# Side-chain changes in a minibinder against a MmcQ/YjbR family protein

The target was the MmcQ/YjbR family DNA-binding protein from Stomatobaculum longum.

Target sequence: MTRQELFVLAQQKYGTAPEYPWQDDNAVLRRKDNEKWYAVVLKVAASKLGLTETGEIELLNVKCDPVLLASLRTQAGYFPAYHMNKEKWLSVCLGAPALDAAIADLLALSYELTGPKKRG

Starting minibinder: SNDDEDEAELVEYVVSEMRRVMPGDEDAIHFLLSYLGFGERQAAAVVAGYAEAAERGEDAEGVARRLMRRFARQNRREILRHWRAMRRRLRAAQ

The two are predicted to dock like this:
Amino acid sequence: MTRQELFVLAQQKYGTAPEYPWQDDNAVLRRKDNEKWYAVVLKVAASKLGLTETGEIELLNVKCDPVLLASLRTQAGYFPAYHMNKEKWLSVCLGAPALDAAIADLLALSYELTGPKKRG
Amino acid sequence: SNDDEDEAELVEYVVSEMRRVMPGDEDAIHFLLSYLGFGERQAAAVVAGYAEAAERGEDAEGVARRLMRRFARQNRREILRHWRAMRRRLRAAQ
Repeated sequence: MTRQELFVLAQQKYGTAPEYPWQDDNAVLRRKDNEKWYAVVLKVAASKLGLTETGEIELLNVKCDPVLLASLRTQAGYFPAYHMNKEKWLSVCLGAPALDAAIADLLALSYELTGPKKRG
Repeated sequence: SNDDEDEAELVEYVVSEMRRVMPGDEDAIHFLLSYLGFGERQAAAVVAGYAEAAERGEDAEGVARRLMRRFARQNRREILRHWRAMRRRLRAAQ
């Protein structure tokens, strides 16, 4: 899943477009109803992730359940969230087609978890 | 000095963002602080300090300012380098 494919999916499912609050490649997806961030797309040097690769890795940050987060963050293509609370957020690599279905599911979960609190 | 002025400007920028999004989106503030070079525990402490003070009806912005000033001094060069880069982009977009 590429950054652009992710933005198309988010537009189709949630009617949201990326925002760039600091005028760089950090892209934010916010819910329309409560303005909460439900996804962030950013680039991180591979060395910062403990990888032997050179160059940058593109990451998607999503909010995630504690149990699922603990399970995934040690698996290939997943990392403790970069720049976000690692107990609530997870980073997943973009650019690998093998993760497309997982990314779509994680995006949907993050959207749900950032929704308005229910009455009562 | 220019460092003191830039640090104060950084602090006020973050406070203005907190005012806009807190208490609802503390994760946005955590990202901003970490992106500016604050440590993970430092970012968490600023967000938590604001939220706890706000819940008690106390001076949440004052708490956040004091914490950010203290933490910024612990890694001042790196934090100001990030702030200056961000500020340049924000100014160019105006």

Every structure and outcome here came from computer prediction, and none was measured in an experiment.

## R20Q and D25G

In the first mutant, binder R20 on helix 1 became glutamine and loop residue D25 became glycine. R20 had sat near the like-charged target R30, while D25 had only grazed target E35, K36 and W37.

The mutant ranked about level with the starting design, which remained the running best. Neither new residue held a steady contact. Removing a possible charge repulsion brought no net benefit, at least in this pairing.

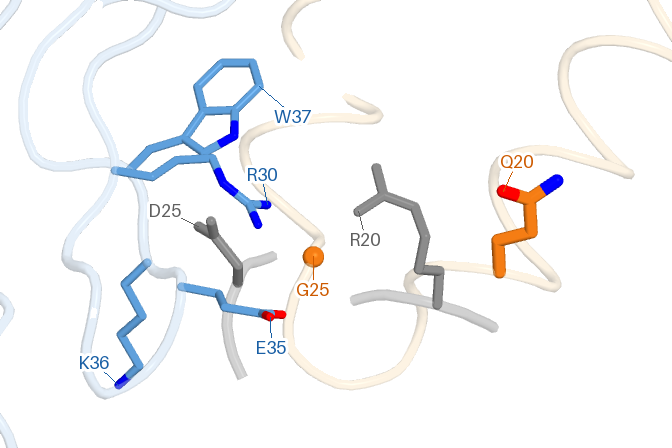
R20Q and D25G with target R30, E35, K36 and W37, showing old side chains in gray, new ones in orange and target residues in blue. These views use one predicted model apiece and draw its polar contacts as dashes; the text follows the consensus of the predictions, so the two can differ.

## Y35M

Binder Y35, on helix 2, had packed against target W22, N26 and H83 and hydrogen-bonded to target D24 and N26.

Methionine here made no clear difference to the ranking and was not kept. It touched only W22, having no hydroxyl to reproduce the hydrogen bonds. Elsewhere, binder D27 picked up packing against target M84, and binder R20 was no longer close to target R30. Those shifts may have offset the lost contacts.

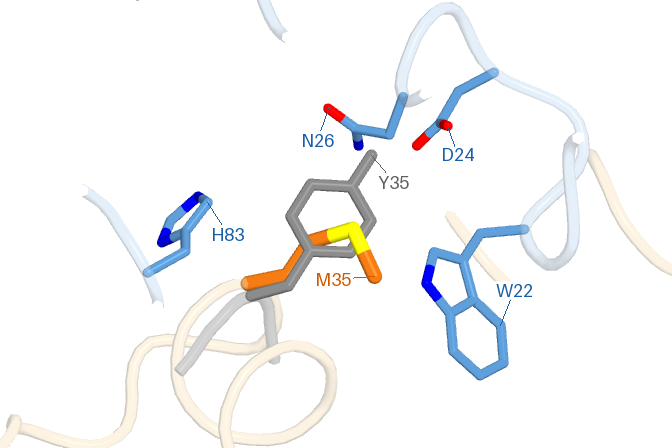
Y35M with target W22, D24, N26 and H83.

## A28M and M86F

Both changes enlarged a nonpolar binder side chain. A28 on helix 2 had rested against target W37, and M86 on helix 4 against target W22.

The pair was a predicted loss and was dropped. Each new residue kept its tryptophan partner, but binder F31 lost its packing on target N26 and binder Y35 its hydrogen bond to the same residue. The R20 charge pairing also disappeared. The added bulk may have nudged helix 2 out of place, though either change could have been responsible.

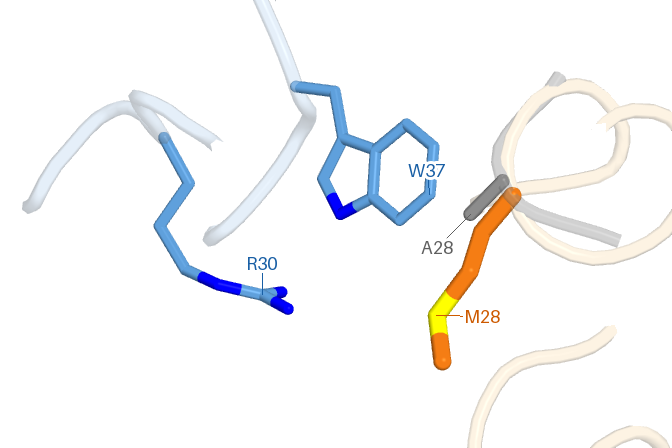
A28M with target R30 and W37.

## S34R

Binder S34, on helix 2, had both packed against and hydrogen-bonded to target H83.

With arginine in its place, the design ranked about the same, so serine stayed. R34 still lay against H83 but made no hydrogen bond to it. That bond was apparently dispensable in this design, or packing by the longer side chain made up for it.

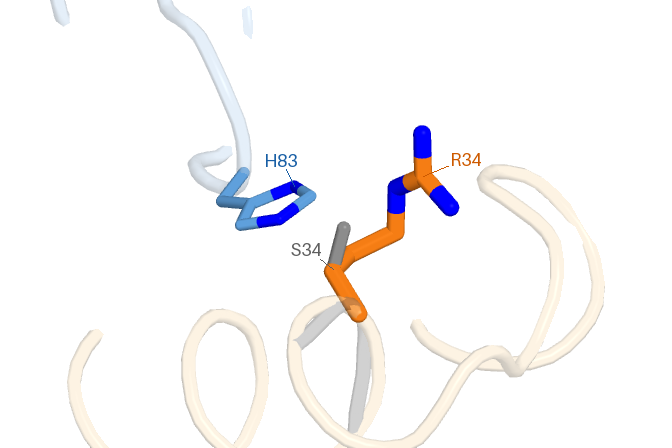
S34R with target H83.

## G24H and H30W

Binder G24, in the loop before helix 2, had barely reached target K36. H30, on helix 2 itself, had packed against target M84 and N85.

This mutant was superior by the score and became the running best. H24 still only brushed K36, W30 covered the same M84 and N85, and binder R20 was no longer near target R30. The larger indole ring plausibly buried more of the methionine's nonpolar surface. However, replacing glycine can also restrict a loop, and neither change was tested alone.

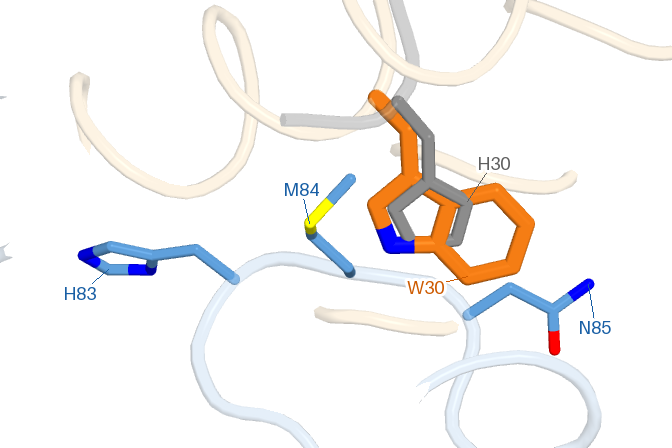
H30W with target H83, M84 and N85.

## E17F

Binder E17, on helix 1, had made no lasting contact with the target.

The phenylalanine mutant was predicted to bind better, and it was carried forward with G24H and H30W. F17 packed against target W22, joining binder F31, L32, Y35, M86 and L90 around that residue. An aromatic ring suits the broad surface of a tryptophan better than a carboxylate does, so the gain probably came from enclosing W22 more fully.

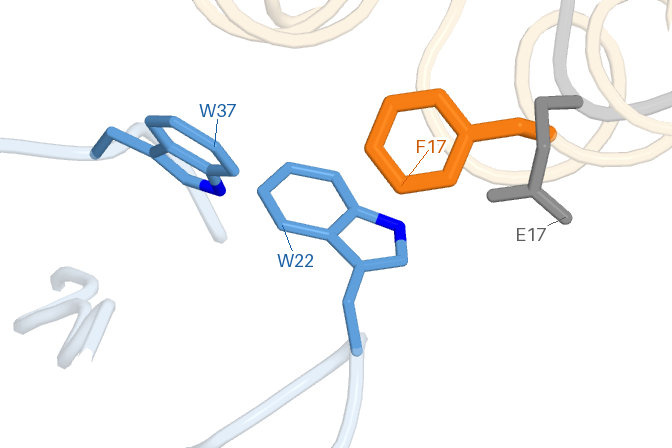
E17F with target W22 and W37.

## V21E

This change put an acid on helix 1, where binder V21 had had no steady target partner.

The result was effectively a tie with the running best, and valine was retained. E21 did form a salt bridge with target R30. Such a pair may add little at the edge of an interface, where water already stabilizes both charges.

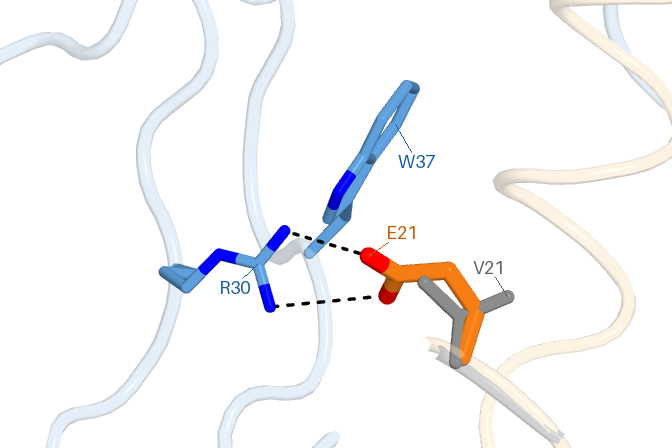
V21E with target R30 and W37.

## Y35M with F17, H24 and W30 present

Methionine was tried again at binder position 35, now in the running best. The tyrosine had still been packing on target W22, N26 and H83 and hydrogen-bonding to D24 and N26.

This time the mutant ranked lower and was discarded. M35 again touched only W22, and binder D25 also lost its packing against target K36. The same local contacts disappeared in both Y35M mutants, so their value seemed to depend on the surrounding design. The possible compensating shifts seen earlier did not recur.

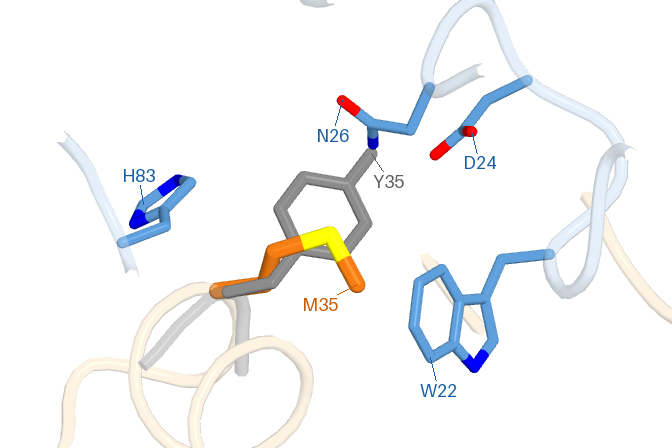
Y35M with target W22, D24, N26 and H83.

## E12R

This change reversed the charge at binder E12, a helix 1 residue with no stable target contact.

The ranking hardly moved, and the change was not adopted. R12 found no partner either, which suggested that charge mattered little this far from the target.

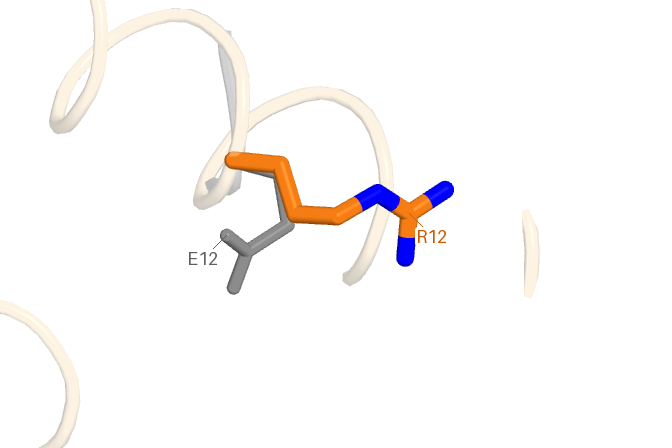
E12R, with no target residue near enough to be drawn.

## W30F and S34Q

Two binder residues on helix 2 were replaced together. W30 had packed against target M84 and N85, and S34 had packed against and hydrogen-bonded to target H83.

The mutant was inferior by the score, so both original residues stayed. F30 kept the same partners, while Q34 packed on H83 and hydrogen-bonded to its backbone. Since position 34 had tolerated arginine earlier, the smaller ring at 30 was a reasonable suspect, but a cost from glutamine could not be excluded.

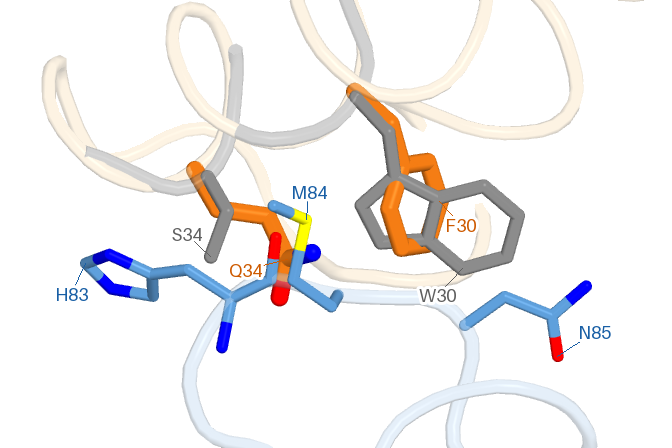
W30F and S34Q with target H83, M84 and N85.

## E40D

Binder E40, on helix 3, had packed against target K86 and formed a salt bridge with it.

Shortening it to aspartate was neutral by the score, leaving the running best as it was. D40 lost the packing but kept the salt bridge. The extra methylene of glutamate therefore seemed unimportant as long as the carboxylate could reach the lysine.

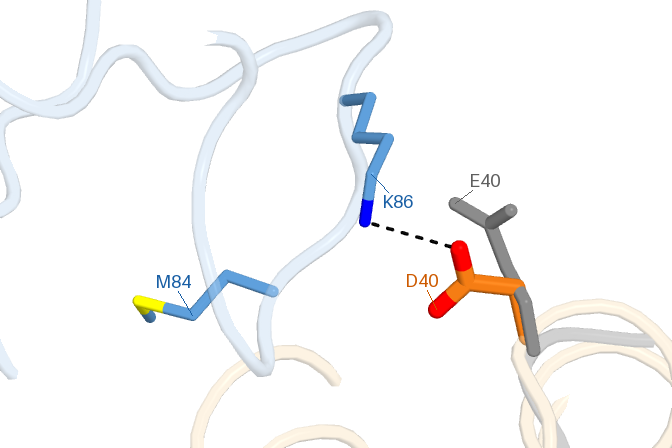
E40D with target M84 and K86.

## M86W and A93V

Both changes added bulk on binder helix 4, where M86 had packed on target W22 and A93 on target Q23.

They produced a large predicted loss and were dropped. The new residues kept those partners, and binder D27 gained contact with target M84. However, binder Y13 lost the hydrogen bond and packing it had been making with W22 in the running best, and binder D25 lost its packing on target K36. As with M86F, an aromatic ring may have crowded the space around W22, although both mutants carried a second change.

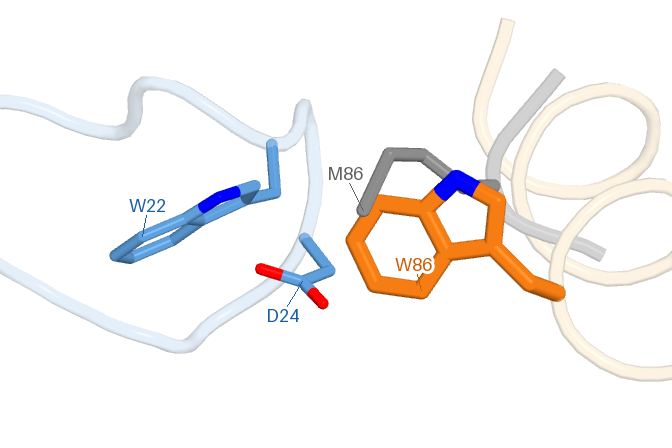
M86W with target W22 and D24.

## L32T and E40Q

Binder L32, on helix 2, had packed against target W22, and E40 had made its packing contact and salt bridge with target K86.

This combination was predicted to bind worse and was not kept. T32 scarcely reached W22, and binder Y13 and F17 lost their contacts with that tryptophan too. The uncharged Q40 left K86 and only grazed target H83 and M84. A smaller, more polar residue at 32 probably loosened the cluster around W22, but its effect could not be separated from the missing salt bridge.

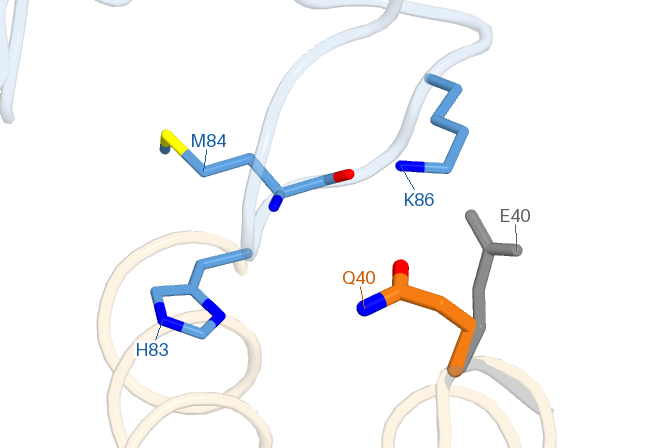
E40Q with target H83, M84 and K86.

## D25T and D27L

In the running best, binder D25 had packed against target K36 and W37 and hydrogen-bonded to the W37 backbone. D27, on helix 2, had packed against and hydrogen-bonded to target W89.

The mutant ranked far lower and was set aside. The prediction gave no reliable binding arrangement, so no new contacts could be assigned. Leucine cannot hydrogen-bond through its side chain, and threonine lacks the charge of aspartate. One or both acids may have helped position this end of helix 2.

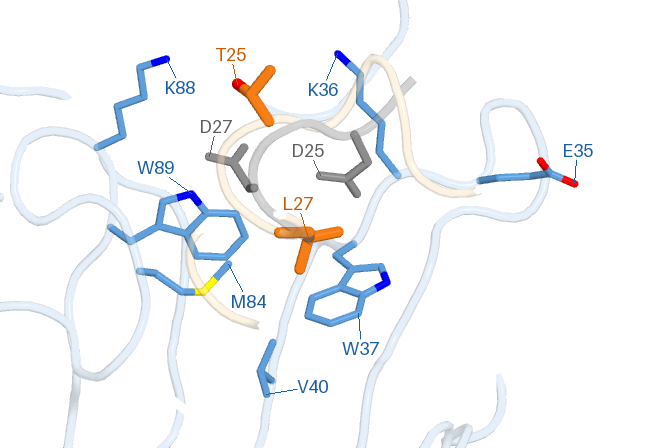
D25T and D27L, with the mutant laid onto the earlier design's pose, beside target E35, K36, W37, V40, M84, K88 and W89.

## F17W and L32I

Binder F17 and L32 had both packed against target W22, and both replacements were also hydrophobic.

There was no clear predicted gain or loss, so the running best stood. I32 kept its contact with W22, and W17 spread across target P21, W22 and W37. Meanwhile, binder F31 lost its packing on target N26 and L42. The wider reach at 17 may have been balanced by a poorer fit at 31.

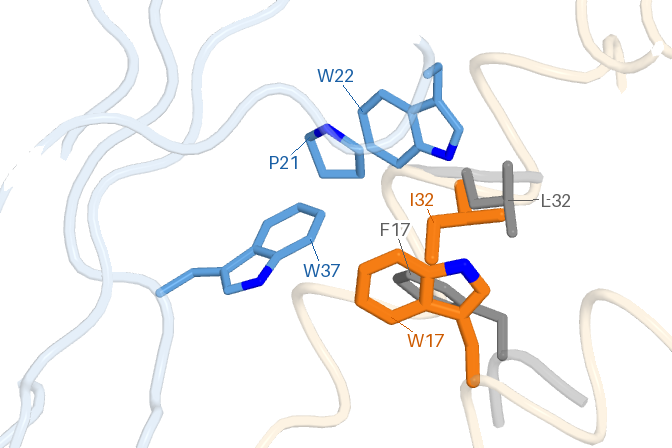
F17W and L32I with target P21, W22 and W37.

## Y13L and E40L

Leucine replaced two binder residues. Y13, on helix 1, had hydrogen-bonded to and packed against target W22, while E40 had been paired with target K86.

The mutant was far inferior by the score and was discarded. L13 made no steady contact, L40 lay against target H83 instead of K86, and binder F31 lost its packing on W22. As in the L32T and E40Q mutant, the W22 cluster and the salt bridge were disrupted together, and either could have driven the loss.

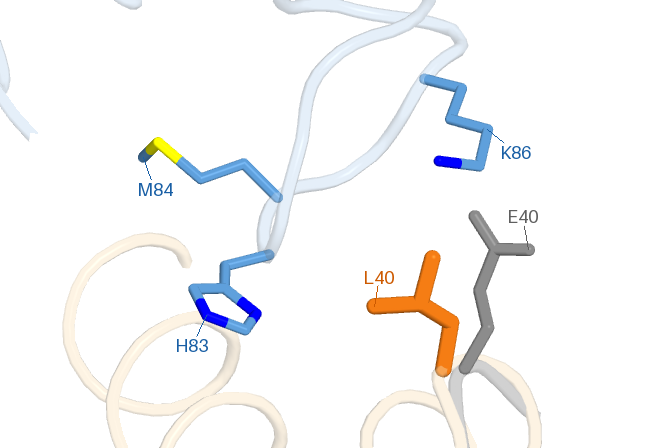
E40L with target H83, M84 and K86.

## D25W and W30Y

Binder D25 had lain against target K36 and W37, with a hydrogen bond to the W37 backbone. W30 had covered target M84 and N85.

This mutant was predicted to bind much worse and was not adopted. W25 held no steady contact, Y30 packed on target H83 and M84 instead, and binder Y35 lost its packing on target W22. Both changes could have contributed. The earlier tie with D25G suggested that any need for aspartate depended on context, since D25 had then barely touched the target.

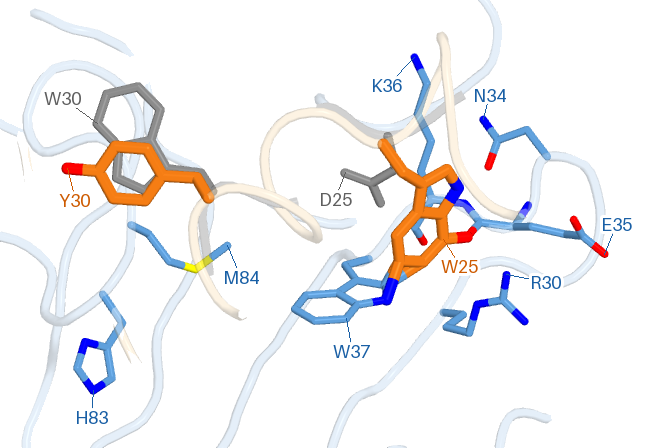
D25W and W30Y with target R30, N34, E35, K36, W37, H83 and M84.

## What the predictions favored

The best design overall carried E17F, G24H and H30W. It ranked far higher than the start, and its interface was predicted with confidence.

Final minibinder: SNDDEDEAELVEYVVSFMRRVMPHDEDAIWFLLSYLGFGERQAAAVVAGYAEAAERGEDAEGVARRLMRRFARQNRREILRHWRAMRRRLRAAQ

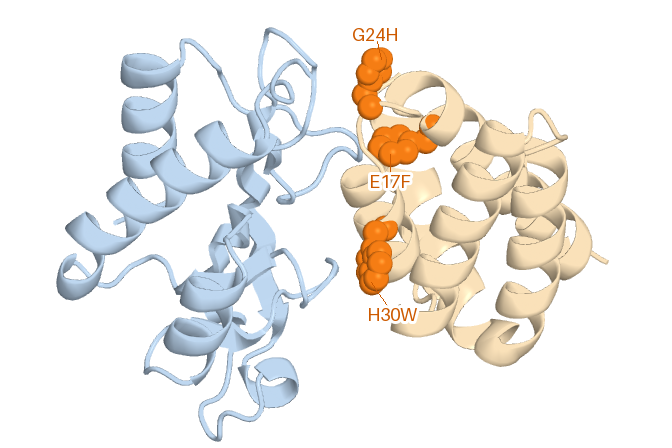
The final complex, with the target in pale blue, the binder in pale orange and side chains that differ from the start as orange spheres.

The predictions favored a close-fitting, largely hydrophobic cluster around target W22, built from binder Y13, F17, F31, L32, Y35, M86 and L90. An aromatic ring at 17 gave the only gain traceable to a single change. F31, never varied, also reached target N26, W37, V40, L42, H83 and M84. Tryptophan was the preferred residue at 30, against target M84 and N85, though it was never tested in isolation.

Around this core, the favored polar contacts were binder Y35 with target D24 and N26, binder D25 with the target W37 backbone, binder D27 with target W89, and an acid of either length at binder 40 with target K86. Binder R89, also never varied, bonded to the target W22 backbone and paired with target D24. Changes at binder 12, 20 and 21 offered no clear predicted benefit.

The predictions argued against methionine at binder 35 in the improved design. On the weaker evidence of paired changes, they also disfavored aromatic bulk at 86, extra bulk at 28 or 93, smaller rings at 30, leucine at 13, threonine at 32, and removing the acids at 25, 27 or 40.